Designing an antibody Fv against Luminal-binding protein 5

This site on Luminal-binding protein 5 asks an antibody to grip a largely helical surface crowded with glutamate and aspartate. Carboxylates are costly to strip of water unless they receive polar partners in return, and the nonpolar patches between them are small. Every structure and binding outcome described here comes from computational prediction, not measurement.

Target sequence: MVKEAEEFAEEDKKVKDRIDARNQLETYVYNMKNTINDKDKLADKIESEEKENIDAALKEALEWLDDNQSAEKEDFDEKLKELEAVCNPIISKVYQRSGGAPGGGGEDSGGDDDDDSHDEL

Starting Fv: VH: EVQLVESGGGLVQPGGSLRLSCAASGFTFSSYNMTWVRQAPGKGLEWVSVIETSGNTNYADSVKGRFTISRHNSKNTLFLQMNSLRAEDTAVYYCARHSRVQGMKVWGQGTTVTVSS VL: DIQMTQSPSSLSASVGDRVTITCRASQSIGRFLNWYQQKPGKAPKLLIFAASSLATGAPSRFSGSGSGTDFTLTISSLQPEDFATYYCQQSYYKYPWTFGQGTKLEIK

Backbone model:
């Protein structure tokens, strides 16, 4: 009985962690789309090649999400790390070029706090 | 443990055909792009083909029209059908798990294809 | 197609040396540049991805830098197990993906 209850709780946590990882990836994608397409944010400051690179990465991630609804937490986490490795350096460069504070001055209200907690290496 | 194992290599005459297989284990195969890379004896690495999770495929110009990449997700298996083989196709063929940002993080041990009269 | 040119093609060095290998892309690839190590008879092994990120299990003496067209792999203090062939590879959004011709690092 206790062993069976512990197995159910572990399975419930795995399901929650998977859903949270998927939601985190989706949130990042849509927040980034909003940031680069909003004139009050970076739409008028991003260069065409920079925007093309971000757009390509976001499009690929959305297509991947549509095709991989049964992926595991680790797969969603890996995809998010890939997006961050492409998008974050570009966004930082745009903010620096625009005289703003990178990461703080132009970020939308989305949950991008994790970017501040990671090393830029 | 994450693992890729190639098979199906061998000796074949020019103009012949061969089908390579790659068995995957230890990860959600259907969630990753898969790729073939080859290396001719004493030469560098050459990207051959990719199949994305969407089913989209792409090929190096040197193999277009002759090679077909495919996958069977429920059997965790990647394939390369090689037709109209030429001497210059002689190489070790590696399968790899592909990511645009991380490149090829997981590689098989390779299988040898020799195209010779 | 994006051509990747490595320099030098071969290099002799001693244990403890600082080694630098360069890679140039024929057009901008952003940060989509990976480095691999290959020992004779073995599959390649990923060392660096996204130009500067250290792959899991790669020694910290390896580092990568660059973006756009010019990239560098550095080994800060060469170890005996580092004698191998090194390849750069672009994974830009347009296919085909391409490798540099390789740099063979030999014992001096």
């Amino acid at each position: 009985m206790v062993k069976e209850a512990e197995e159910f709780a572990e399975e419930d946590k795995k399901v929650k962690d998977r859903i949270d990882a998927r939601n985190q990836l989706e949130t990042y994608v849509y927040n980034m789309k909003n940031t680069i397409n909003d004139k009050d944010k970076l739409a008028d400051k991003i260069e065409s090649e920079e925007k093309e690179n971000i757009d390509a990465a976001l499009k690929e991630a959305l297509e991947w999400l549509d095709d991989n609804q049964s992926a595991e937490k680790e797969d969603f986490d890996e995809k998010l790390k890939e997006l961050e490795a492409v998008c974050n350096p570009i966004i930082s460069k745009v903010y620096q070029r625009s005289g703003g504070a990178p990461g703080g001055g132009g970020e939308d209200s989305g949950g991008d706090d994790d970017d501040d907690s990671h090393d830029e290496l | 443990e994450v693992q890729l194992v190639e098979s199906g290599g061998g000796l074949v005459q020019p103009g012949g055909s061969l089908r390579l297989s790659c068995a995957a284990s230890g990860f959600t195969f259907s969630s990753y792009n898969m790729t073939w890379v080859r290396q001719a004896p004493g030469k560098g690495l050459e990207w051959v083909s990719v199949i994305e999770t969407s089913g989209n495929t792409n090929y190096a110009d040197s193999v277009k029209g002759r090679f077909t990449i495919s996958r069977h997700n429920s059997k965790n298996t990647l394939f390369l059908q090689m037709n109209s083989l030429r001497a210059e196709d002689t190489a070790v063929y590696y399968c790899a798990r592909h990511s645009r940002v991380q490149g090829m993080k997981v590689w098989g041990q390779g299988t040898t294809v020799t195209v010779s009269s | 197609d994006i051509q990747m040119t490595q320099s030098p093609s071969s290099l002799s060095a001693s244990v403890g040396d600082r080694v630098t290998i360069t890679c140039r892309a024929s057009q901008s690839i952003g940060r989509f540049l990976n480095w691999y190590q290959q020992k004779p008879g073995k599959a390649p092994k990923l060392l660096i991805f996204a130009a500067s990120s250290l792959a899991t299990g790669a020694p910290s003496r390896f580092s990568g830098s660059g973006s756009g067209t010019d990239f560098t792999l550095t080994i800060s203090s060469l170890q005996p197990e580092d004698f191998a062939t090194y390849y750069c590879q672009q994974s830009y959004y347009k296919y085909p993906w391409t490798f540099g011709q390789g740099t063979k690092l030999e014992i001096k």

Numbering is sequential along each chain. Binder residues are marked VH or VL, and unmarked residues belong to the target. Each variant is built on and compared with the working design, the highest-ranked sequence so far.

Variant 1. VH S31A in CDR-H1 with VL I29V in CDR-L1 ranks higher and becomes the working design. VH Ala31 keeps the backbone hydrogen bond to Trp64 but gives up serine's bond to Asn68, so the hydroxyl seems dispensable. VL position 29 has no lasting target contact with either side chain, and neither swap can be credited alone.

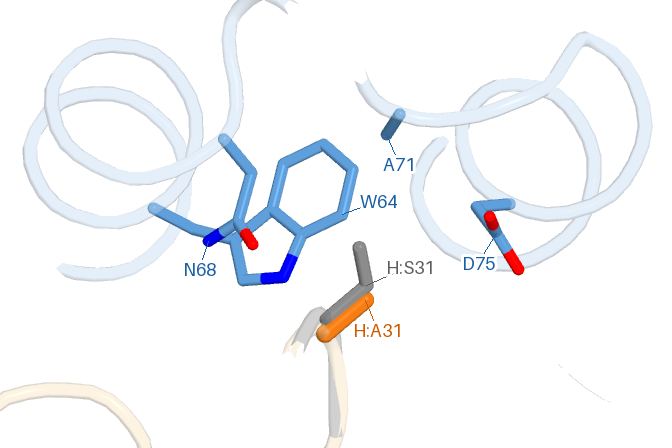
VH S31A, with the old side chain gray, the new one orange, and target Trp64, Asn68, Ala71 and Asp75 blue. Throughout, dashed lines are the polar contacts of just the one model drawn; some don't hold up in repeat predictions, and the text doesn't count them.

Variant 2. VL R31H in CDR-L1 with the framework swap VL F49H ranks far lower. VL Arg31 rests against Pro89 and Ile90, and VL Phe49 against Lys81 and Ala85. Histidines may cover these surfaces poorly, but the variant cannot be placed reliably.

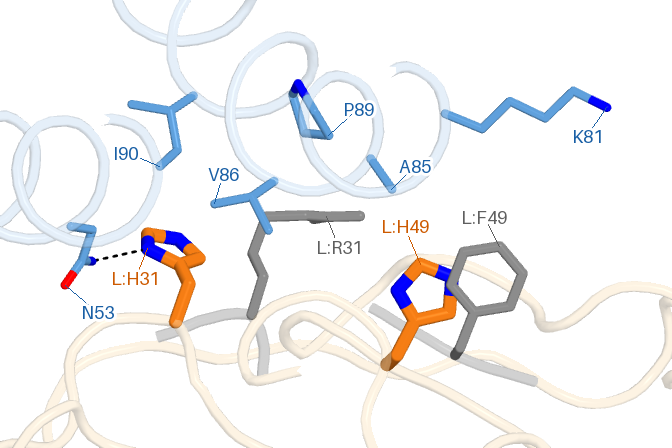
VL R31H and F49H near Lys81, Ala85, Pro89 and Ile90.

Variant 3. VH Q102R in CDR-H3 is computed to be unfavorable. The glutamine hydrogen-bonds to Glu78 and Glu82, whereas arginine leaves the binding geometry uncertain. The amide's fit probably matters more here than a complementary charge.

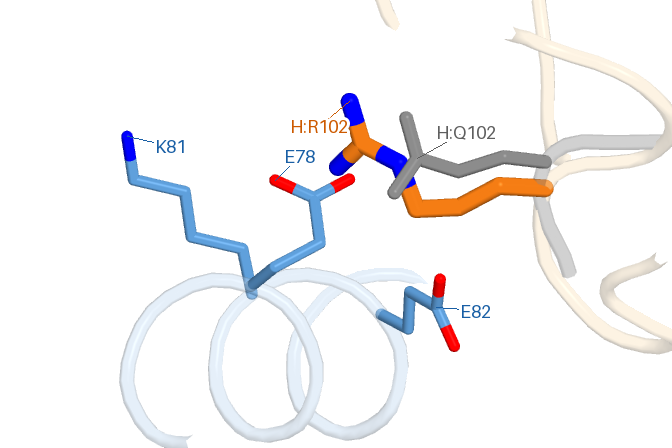
VH Q102R with Glu78, Lys81 and Glu82.

Variant 4. Pairing VH V101R in CDR-H3 with VL R31S is computed to be strongly unfavorable. The valine lies against Glu82 and Val86, and VL Arg31 covers Pro89 and Ile90. No dependable pose emerges; crowding at one position and lost packing at the other are both plausible.

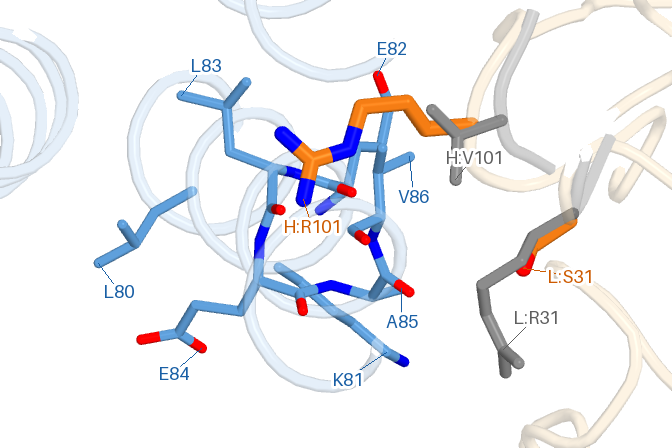
The VH V101R, VL R31S variant laid onto the earlier pose, near Glu82, Ala85 and Val86.

Variant 5. VL F32W in CDR-L1 ranks lower. The phenyl ring sits against Asn53, and the larger indole may not fit that space, though the new complex is too uncertain to show this.

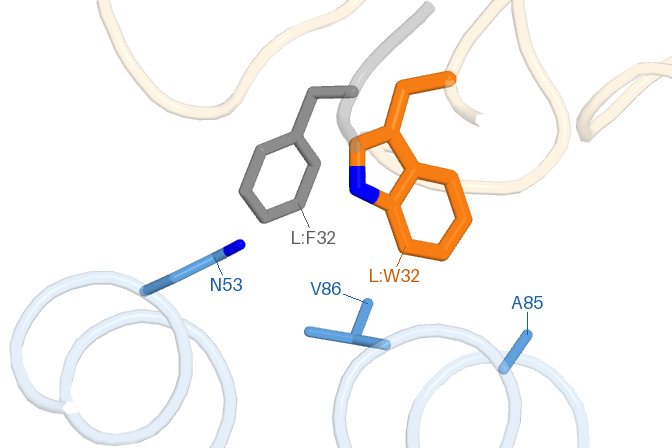
VL F32W with Asn53, Ala85 and Val86.

Variant 6. The reversion VH A31S with VL Y93E in CDR-L3 ranks about level and is not adopted. Serine recovers its hydrogen bond to Asn68. Glutamate trades tyrosine's packing on Ala56 for a position near the like-charged Glu52, and VH Arg100 loses its salt bridge to Glu60. Gains and losses may cancel.

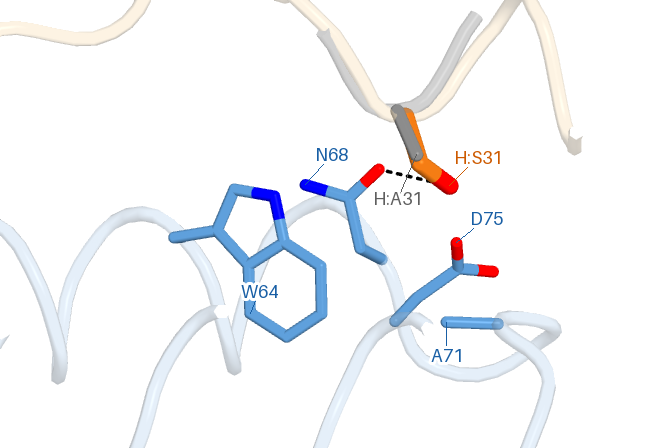
VH A31S with Trp64, Asn68, Ala71 and Asp75.

Variant 7. VL F32A ranks far lower. Removing the ring that meets Asn53 leaves no trustworthy pose. Taken with the tryptophan result, this suggests a space sized for phenylalanine.

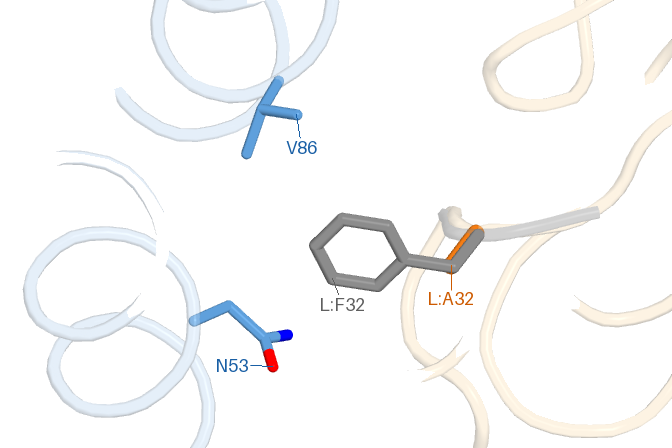
VL F32A overlaid on the earlier pose, beside Asn53 and Val86.

Variant 8. VL Y93A is computed to be favorable and joins the working design. Tyrosine's contact with Ala56 disappears, alanine makes no persistent replacement, and the salt bridge from VH Arg100 to Glu60 is lost. These contacts do not explain the gain.

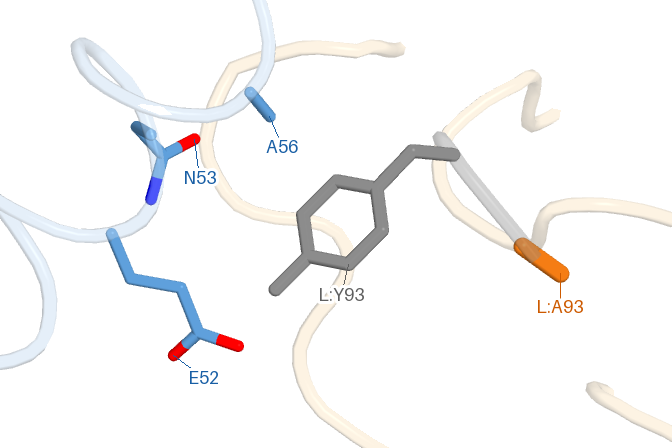
VL Y93A with Glu52, Asn53 and Ala56.

Variant 9. VH Y32N in CDR-H1 ranks higher and is carried forward. Tyrosine both hydrogen-bonds to Asp75 and leans on it, while asparagine only grazes it. However, VH Thr53 in CDR-H2 gains a hydrogen bond to Asn68, so the smaller residue may let the neighboring loop settle against the target.

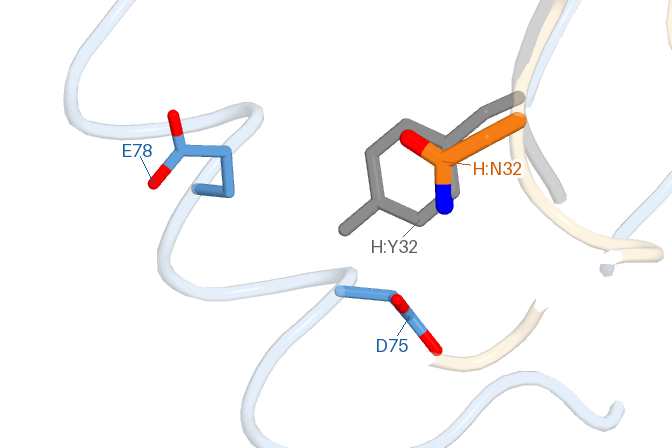
VH Y32N with Asp75 and Glu78.

Variant 10. VL G30N in CDR-L1 with VL F49I is computed to be strongly unfavorable. The glycine skims Glu49 and Asn53, and the phenylalanine covers Ala85. An added side chain could crowd the helix, or branched isoleucine could substitute badly for a flat ring; the uncertain pose cannot distinguish these.

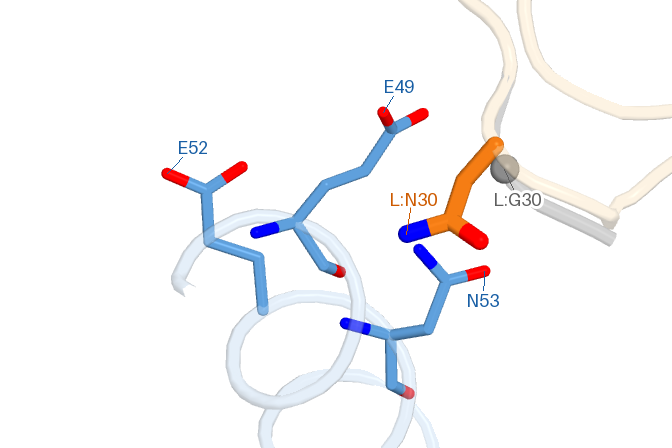
VL G30N superimposed on the earlier pose, near Glu49, Glu52 and Asn53.

Variant 11. VL F32M ranks far lower. In the current working design, the ring spans Asn53, Ala56, Ala57 and Val86. Methionine retains only Val86, and the adjacent VL Arg31 loses its backbone hydrogen bond to Asn53. A flexible hydrophobic chain apparently cannot replace the broad ring.

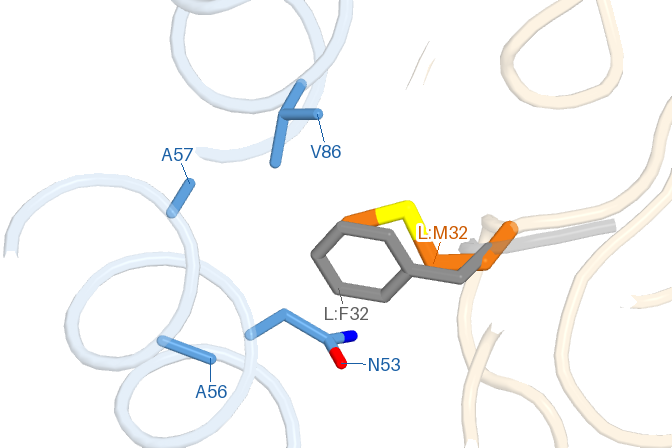
VL F32M with Asn53, Ala56, Ala57 and Val86.

Variant 12. VH A31R is computed to be highly unfavorable. Alanine tucks against Asp75 while its backbone bonds to Trp64. Arginine gives no reliable placement, perhaps because this close approach leaves too little room, despite the acids nearby.

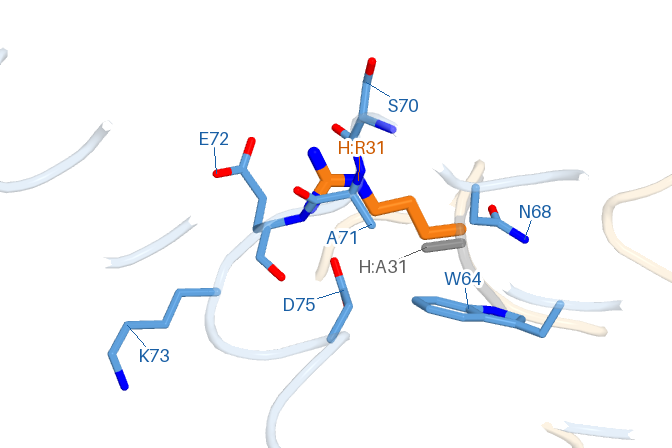
VH A31R laid onto the earlier pose, near Trp64, Asn68, Glu72 and Asp75.

Variant 13. Together, VH R100H in CDR-H3 and VL G30H rank far lower. The arginine lies along Glu60 and the glycine brushes Glu49 and Asn53, but the histidines' contacts cannot be assigned. Both variants replacing VL Gly30 fare poorly, hinting at limited space, although neither isolates it.

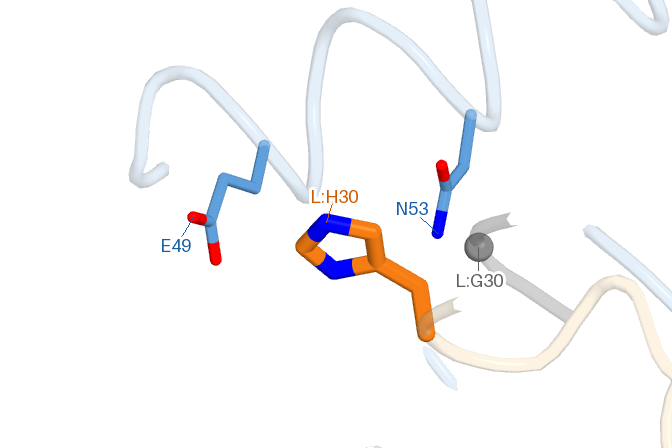
VL G30H with Glu49 and Asn53.

Variant 14. VH R100L is computed to be roughly neutral, and the working design keeps arginine. Leucine lies against Glu60 as arginine does, suggesting that this position now contributes through packing more than charge.

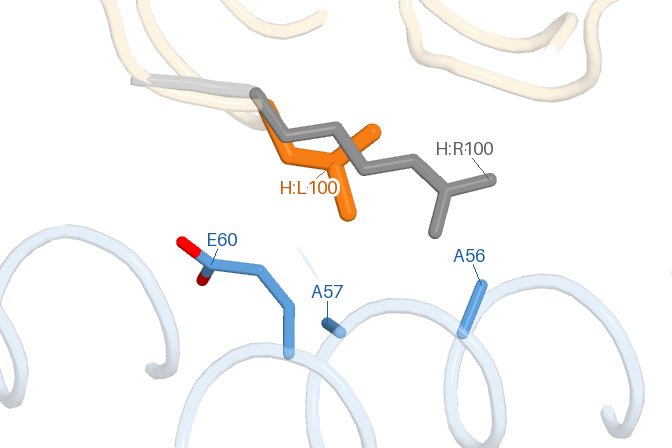
VH R100L with Ala56, Ala57 and Glu60.

Variant 15. VH H98T in CDR-H3 with VL W97F in CDR-L3 ranks higher, and both swaps are kept. Neither position steadily touches the target before or after, yet VH Thr53 gains packing against Asn68. An indirect adjustment of the loops is plausible, with each swap's share unknown.

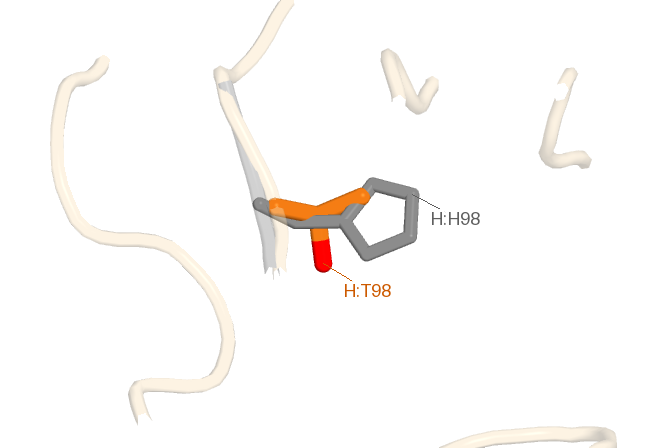
VH H98T, with no target residue close enough to draw.

Variant 16. The CDR-H3 swaps VH S99K and VH K105R are computed to be strongly unfavorable. Serine's hydrogen bond to Glu82 gives way to glancing contact with Glu78 and Glu82, and arginine fails to keep the VH Lys105 salt bridge to Glu78. VH Gln102 loses its bond to Glu82, and VL Phe32 leaves Asn53 and Ala56. New hydrogen bonds join the VH Val101 backbone to Glu82, VH Gln102 to the Glu78 backbone, and VL Tyr92 to Glu52, but apparently do not compensate.

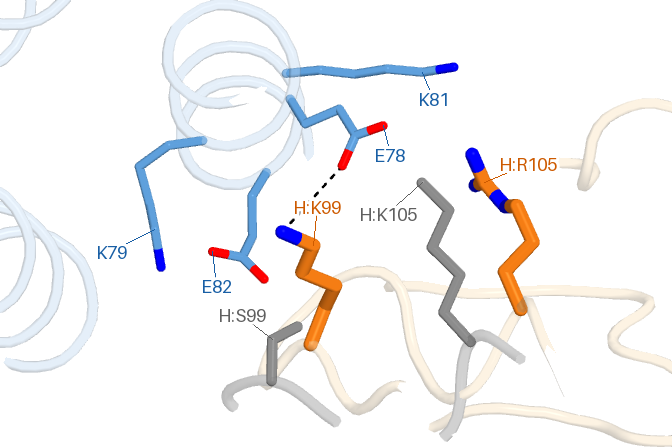
VH S99K and K105R with Glu78, Lys79, Lys81 and Glu82.

Variant 17. VH A31M with VH S54R in CDR-H2 ranks far lower. Arginine forms a salt bridge with Asp67, which serine scarcely reaches. Methionine meets Asn68 and Ala71 in place of alanine's contacts with Trp64 and Asp75. Meanwhile, VH Thr28 loses its hydrogen bond to Asp75, and VH Thr53 its bond and packing with Asn68. The disrupted network seems to outweigh the new ion pair.

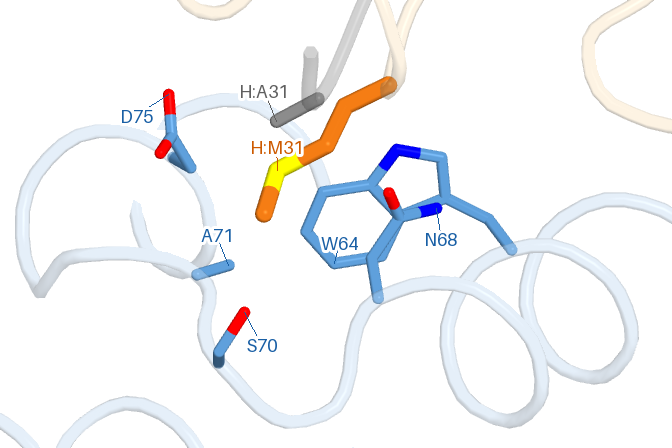
VH A31M with Trp64, Asn68, Ala71 and Asp75.

The best design is variant 15, which ranks far above the start and has a confidently predicted interface. It carries VH S31A, Y32N and H98T with VL I29V, Y93A and W97F.

Final Fv: VH: EVQLVESGGGLVQPGGSLRLSCAASGFTFSANNMTWVRQAPGKGLEWVSVIETSGNTNYADSVKGRFTISRHNSKNTLFLQMNSLRAEDTAVYYCARTSRVQGMKVWGQGTTVTVSS VL: DIQMTQSPSSLSASVGDRVTITCRASQSVGRFLNWYQQKPGKAPKLLIFAASSLATGAPSRFSGSGSGTDFTLTISSLQPEDFATYYCQQSYAKYPFTFGQGTKLEIK

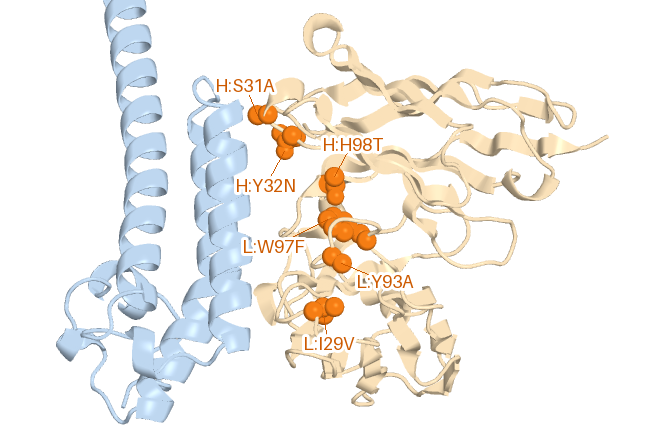
The final complex, with the target pale blue, the binder pale orange and side chains changed from the start as orange spheres.

The predictions favor a binder that covers the nonpolar patches and meets the acids with well-placed polar groups. VL position 32 prefers phenylalanine to tryptophan, methionine or alanine for the surface formed by Asn53, Ala56, Ala57 and Val86. VH Val101, VL Phe49 and VL Arg31 extend the packing across Val86, Ala85, Pro89 and Ile90, although they are tested only in paired swaps. On the polar side, VH Ser99, Gln102 and Lys105 engage Glu78 and Glu82, while the hydroxyls of VH Thr28, VH Thr53 and VL Ser28 suit Asp75, Asn68 and Glu49, respectively. Glu60 pairs with VL Lys94 and accepts either arginine or leucine at VH position 100.

Around these contacts, the predictions favor compact residues: alanine at VH 31 and VL 93, asparagine at VH 32, and probably glycine at VL 30. They disfavor bulk where the loops approach the target closely, and positive charge added simply because the surface is acidic. Every variant that introduces arginine or lysine ranks lower, even one that forms a new salt bridge.